# Editing a nanobody against a Spirochaetota thioesterase

Our target was a thioesterase from Spirochaetota.

Target sequence: MEKRYKTRIYYRDTDMGGVVYYGRYLEFLEIGRTEYIRDAGMSVQDLYEKHGIISPVIEVNVRYLRPARYDDEITISVQPEKITNVKIFIKYELFNQKGDLLCVAHTVNGSIDRESFRPVRFPDEFLALWKQT

Starting nanobody, numbered sequentially along the chain: QVQLVESGGGLAQAGGSLRLSCAASGRTSGILIMAWFRQPPGKEREFVAAGSAISDNTYYADSVKGRFTISRDNAKNTVYLQMNSLKPEDTAVYYCAAMGPFAPSPDGFFGYWGQGTQVTVSS

This is the structural model for those sequences.
């Protein structure tokens, strides 16, 4: 199920011309993904502390369509597309306050044991949260 | 299509420091995570540290946390391992590894590995 989150562009996010650095967009994706997981009932911290699992981005594709600028309010659309025992595929769309599509992105996030840094199955509780949508 | 070359290994005294470097070359644009693993004499290879290529996130094995620091220079496609407060049990061959999308591995994540560099810590 798609969910939407908001954040605001501050001048620390931009170059001298007020245009958002391309690397900052990846942080917007992380904000959306993190809040999606929290809203579903399990925080990233819970996954780490209770299950010993981290979920890094192992693939990313970003298509930049229109620049974000200082003082824009960004809506981050997060839509899970596919989940396996060890990977989650997520689509993102970013919009400004006028509804313009700024960016389309995809990530694949893996399930990694925090101590061995090897792939492990996501906990069943976590998988169930993503399947409710 | 990615080559990883480690350097900076050698001999150190207990309590000393060493800094390892891993330079990535070739088709590096898809690398998302770079990591250090080590193989102590007679033991299986074990995780040491990892860093994201796209964020400030870093990860450490418990045995090195607080003593080792991973960092990177994105312009040079190079990751570093600063090893402080070295102990004899840190003696190992240290391997650089990279997670990329073109490495068909049964384990699924790290498909590119360096040749390793020896670190020896004497008391």

Every structure and outcome I describe was computed, so none reflects a measured affinity.

## F109I

The F109I candidate's predicted affinity for the target increased. In the binder's CDR3, phenylalanine had rested against target I58, I112 and P119. Isoleucine gave up I58 and picked up target F117. It may have fitted this nonpolar loop more comfortably, though the contacts alone didn't establish why. This became the best design so far.

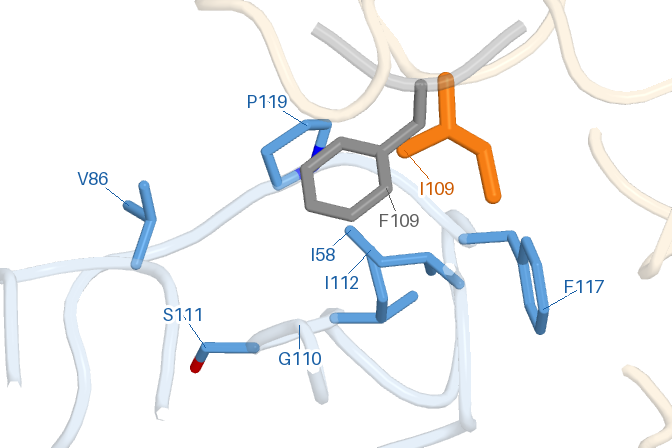
F109I, with the old side chain gray, the new one orange and target residues blue, including I58, I112, F117 and P119. These views use one predicted model apiece and draw its polar contacts as dashes; some don't hold up in repeat predictions, and the text doesn't count them.

## I54L

Between the best design so far and the I54L candidate, the better predicted binder was the former, by a wide margin. In CDR2, isoleucine had touched L26 on a target helix and V57 on a target strand. Leucine kept only V57, and binder N57 lost its hydrogen bond to target E30. With size unchanged, I suspect the branching mattered.

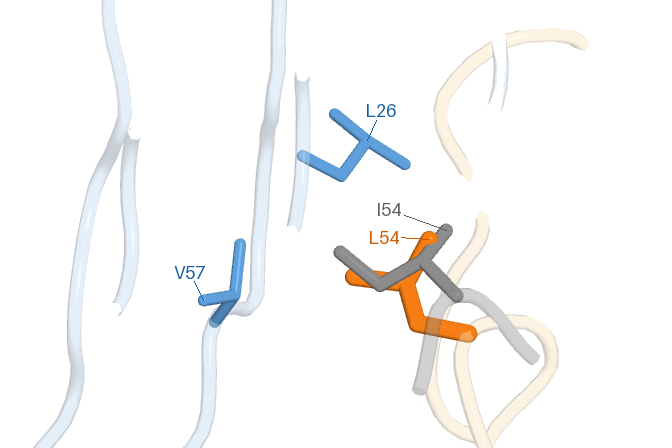
I54L beside target L26 and V57.

## P106R

For P106R, modelled binding came out level with the best design so far. This CDR3 proline had made no lasting contact, and arginine only grazed target R118, so the position seemed to contribute little. Binder L32 slipped off target V57 and V60 without an evident net cost. The edit wasn't kept.

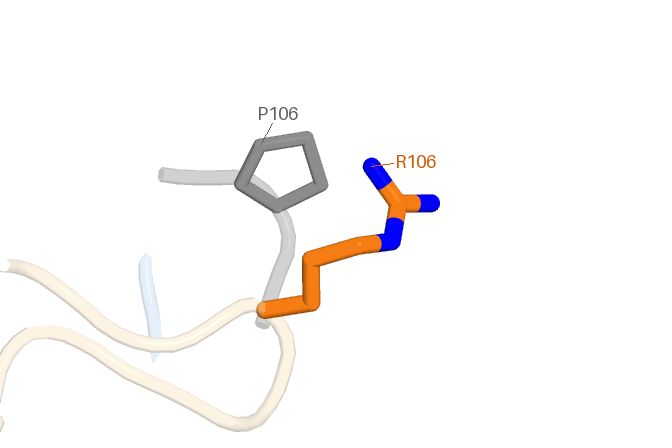
P106R, with the old binder overlaid on the new pose and no target residue near enough to draw.

## I109A

My read on I109A was a probable loss in predicted affinity. Isoleucine had lain against target I112, F117 and P119, whereas alanine just brushed P119. A methyl group was presumably too short to cover that hydrophobic patch, and isoleucine stayed.

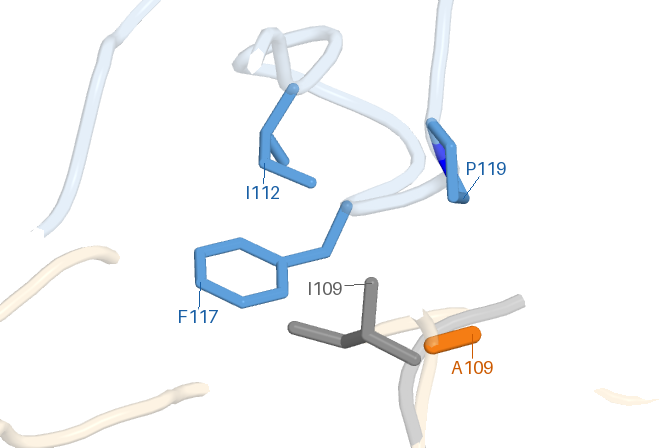
I109A with target I112, F117 and P119.

## F110Y

With F110Y, binding was predicted to deteriorate. The CDR3 phenylalanine had leaned on target F117; tyrosine instead hydrogen-bonded to that residue's backbone and met target P119. The binder shifted, bringing its F37 and R45 into contact but breaking the bonds from its N57 to target E30 and its D62 to target E115. Those losses may have outweighed the gains, and the edit was dropped.

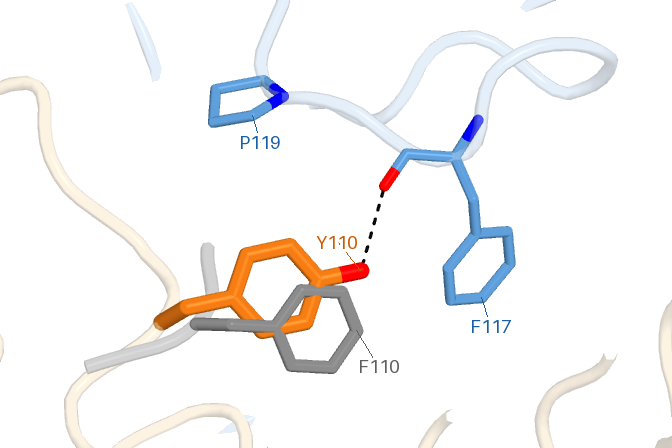
F110Y near target F117 and P119, with the old binder overlaid on the new pose.

## I109M

The I109M candidate's computed affinity was maintained. Methionine lost target P119 but still reached I112 and F117, suggesting that another sizeable nonpolar side chain could do the job. The design kept isoleucine.

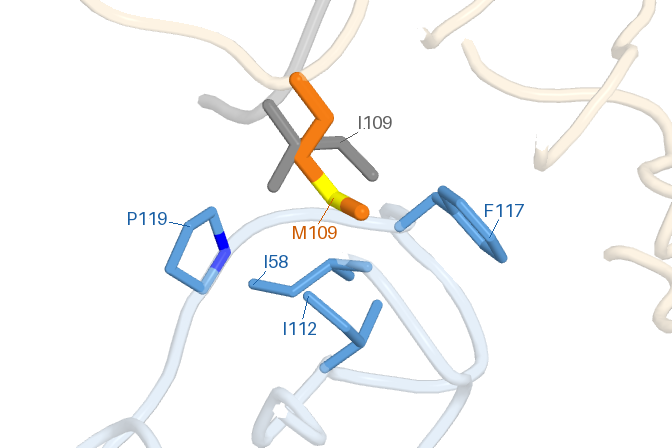
I109M among target I58, I112, F117 and P119.

## A50G/I109L

Of A50G/I109L and the best design so far, the latter was expected to bind better. Glycine removed the CDR2 methyl group that had touched target F117. Leucine at binder position 109 held target I112 and F117 but lost P119, much as methionine had. That made me suspect the glycine, but neither edit was tested alone. Neither was kept.

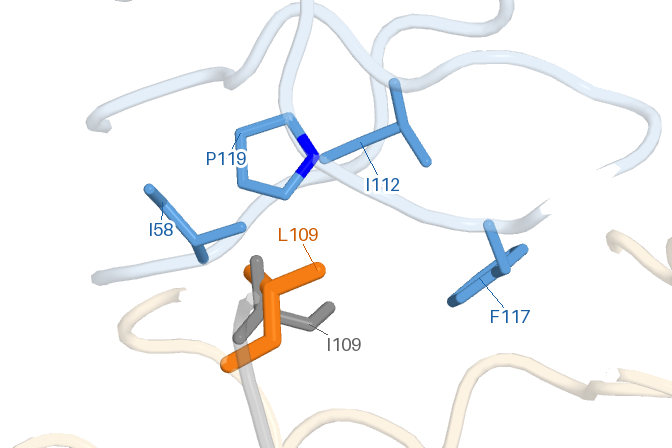
I109L with target I58, I112, F117 and P119.

## M99L/P101N

For M99L/P101N, the predicted result was a gain in binding over the best design so far. Both edits lay in CDR3. Leucine sat against target I58, as methionine had, while asparagine replaced an unengaged proline and hydrogen-bonded to the backbone of target V60. An amide is a natural partner for a strand's exposed backbone, though I couldn't divide the credit between the edits. Both were carried forward.

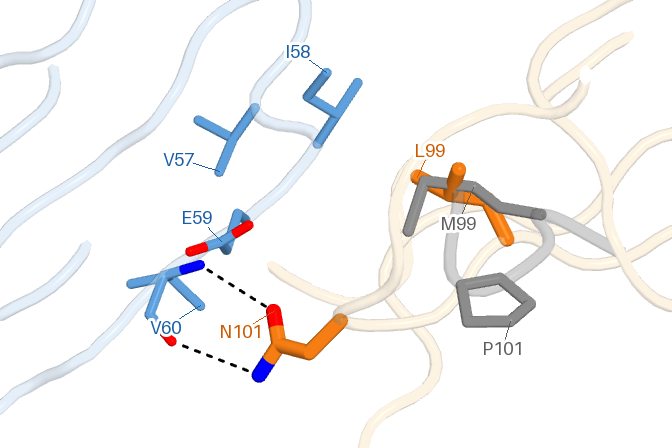
M99L/P101N alongside target V57, I58, E59 and V60.

## I109Y

I read I109Y as probably making no real difference to modelled affinity. Isoleucine now touched target I112 and F117; tyrosine kept I112 and exchanged F117 for target I58, K87 and P119. Apparently a ring could serve here too, by covering different surface. Isoleucine remained.

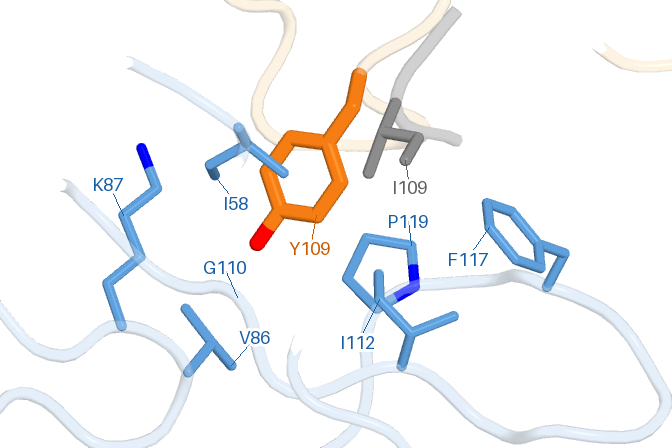
I109Y with target residues including I58, K87, I112, F117 and P119.

## F110Y in the M99L/P101N background

On this newer design, F110Y was predicted to weaken binding sharply. Tyrosine rested on target F117 just as phenylalanine had, so the contacts didn't explain the loss. Across both attempts, the added hydroxyl seemed poorly accommodated, and phenylalanine stayed.

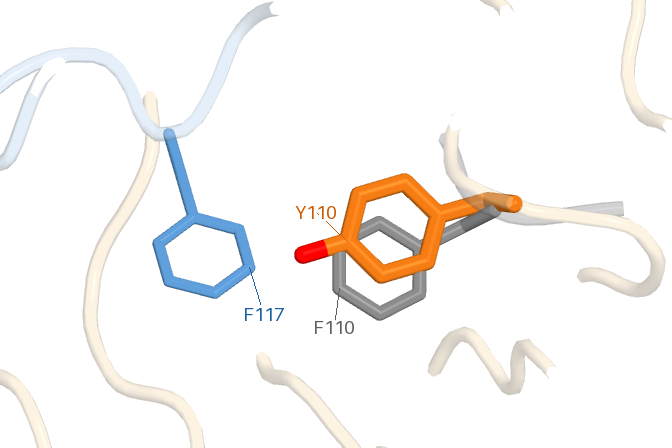
F110Y beside target F117.

## I54R

The I54R candidate's expected affinity decreased. Arginine in CDR2 kept target L26 but lost V57, the reverse of leucine, and brought a charge to nonpolar surface. I inferred that isoleucine suited this spot because it bridged both residues. It was retained.

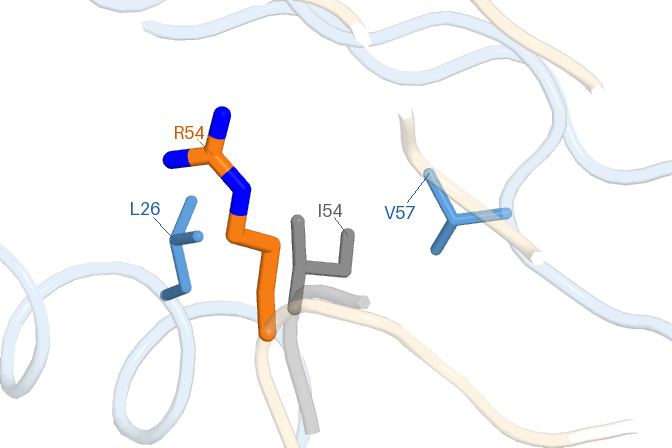
I54R with target L26 and V57.

## N101V/G108I

Against N101V/G108I, the best design so far was by far the stronger predicted binder. Valine's side chain couldn't replace the asparagine's hydrogen bond to target V60. Further along CDR3, glycine had skimmed target P119, but isoleucine found no stable partner, and binder I109 came away from target F117. Either edit could have been responsible, and both were discarded.

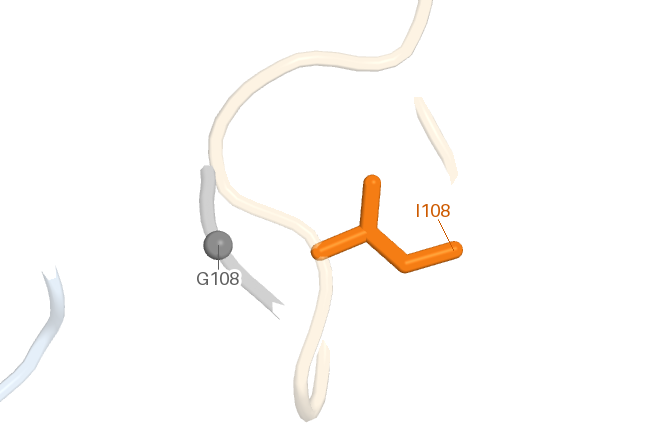
G108I, with the old binder superimposed on the new pose and no target residue close enough to show.

## L32F

For L32F, computed binding showed a loss relative to the best design so far. In CDR1, phenylalanine met target I58, E59 and V60, as leucine had. Binder F102 gained contact with target I58 and K87, but binder N101 lost its bond to target V60. The larger ring may have disturbed CDR3, and leucine stayed.

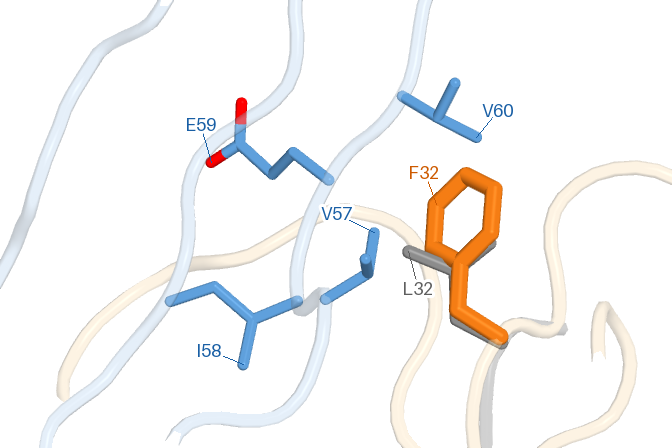
L32F alongside target V57, I58, E59 and V60.

## F102G

My read on F102G was a likely gain in predicted affinity. This CDR3 phenylalanine had no consistent target contact. Glycine only lightly touched target I58 and E59, but binder N101 now nestled against target V60 as well as bonding to it. Removing the ring, or freeing the backbone, perhaps let the loop settle closer. This became the best design so far.

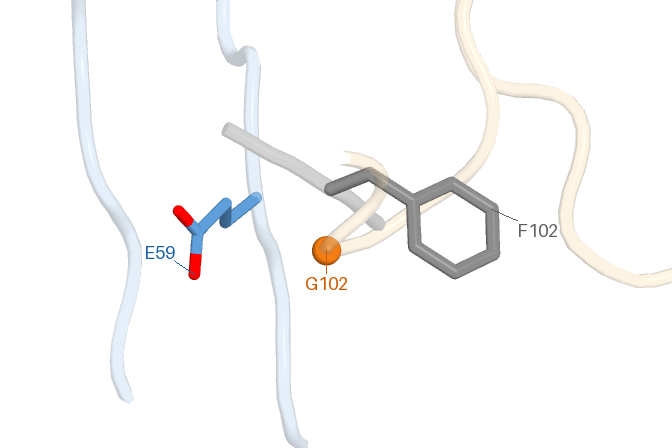
F102G near target E59.

## A50L/L99F

With A50L/L99F, modelled binding deteriorated severely. Binder A50 had touched target F117, and binder L99 target I58. The candidate couldn't be placed reliably on the target, so I had no new contacts to interpret. Crowding by either larger side chain was only a guess. Neither edit went forward.

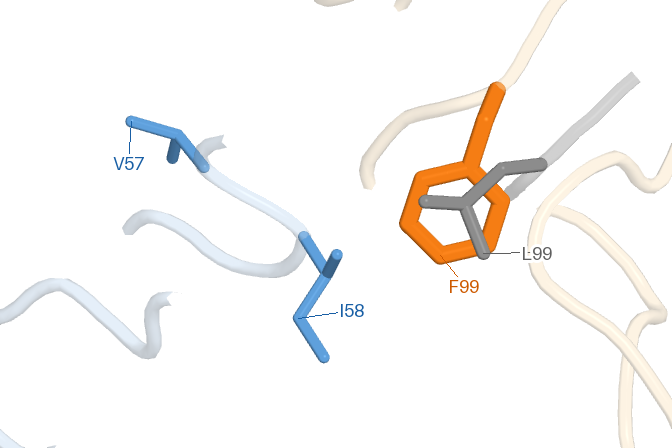
L99F with target V57 and I58.

## L99M/N101S

The L99M/N101S candidate's predicted affinity fell. Methionine still met target I58, but serine lost the asparagine's hydrogen bond and packing with target V60. Serine may have been too short, although methionine could have contributed too. The pair was set aside.

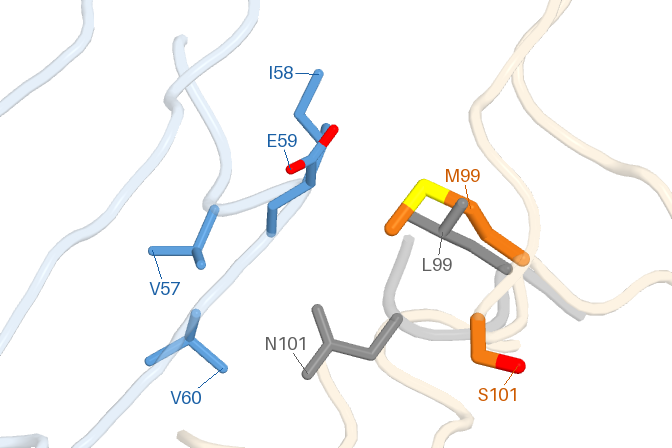
L99M/N101S beside target V57, I58, E59 and V60.

## L99V/N101W

Between L99V/N101W and the best design so far, the prediction heavily favored the latter. Valine scarcely reached target I58, where leucine had sat, and tryptophan gave up the asparagine's hold on target V60 without finding another. One was plausibly too short and the other too bulky, but their effects weren't separated. Neither was kept.

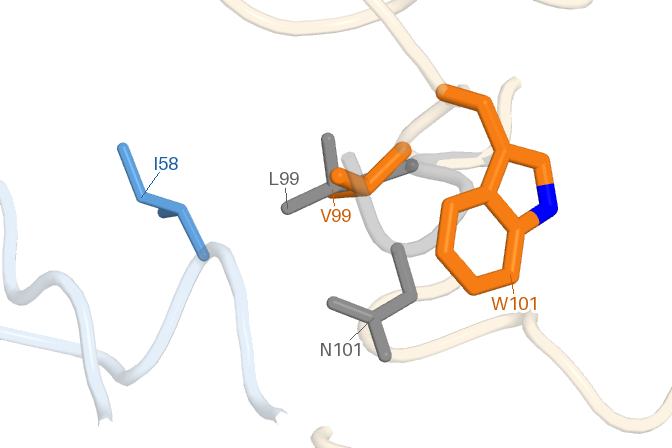
L99V/N101W near target I58, with the old binder overlaid on the new pose.

## M99L/P101N/F102G/F109I

The best design overall carried M99L/P101N/F102G/F109I. It was predicted to bind far better than the starting nanobody, and its interface was modelled with confidence.

Final sequence: QVQLVESGGGLAQAGGSLRLSCAASGRTSGILIMAWFRQPPGKEREFVAAGSAISDNTYYADSVKGRFTISRDNAKNTVYLQMNSLKPEDTAVYYCAALGNGAPSPDGIFGYWGQGTQVTVSS

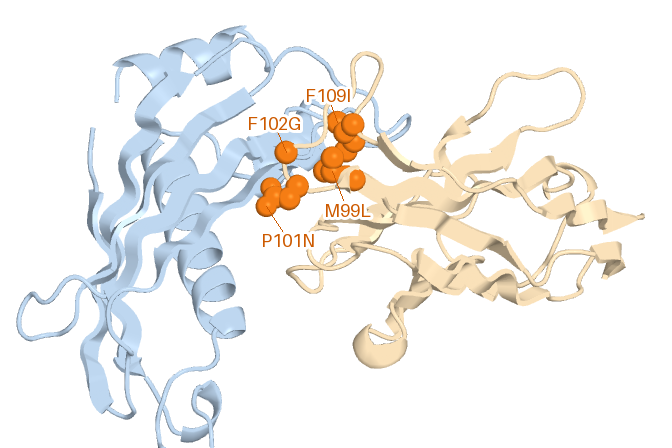
The whole final complex, with the target pale blue, the binder pale orange and the side chains that differ from the start as orange spheres.

So what did this target want? Around its loop bearing I112 and F117, the predictions favored nonpolar cover from binder F47, A50, Y59, I109 and F110. Position 109 needed some bulk, with methionine and tyrosine matching isoleucine, while position 110 preferred phenylalanine to tyrosine.

Along the target's I58 to V60 strand, they favored leucines at binder positions 32 and 99, an asparagine at 101 reaching the strand's backbone, and glycine at 102, although positions 99 and 101 were never edited alone. Binder I54 bridged target L26 and V57. Binder N57, D62, K65 and D107 added hydrogen bonds to target E30, E115, Y48 and R118, respectively, but went untested.

The predictions argued against leucine or arginine at binder position 54, phenylalanine at 32, alanine at 109 and tyrosine at 110. They also disfavored every paired edit that resized binder A50 or replaced binder N101.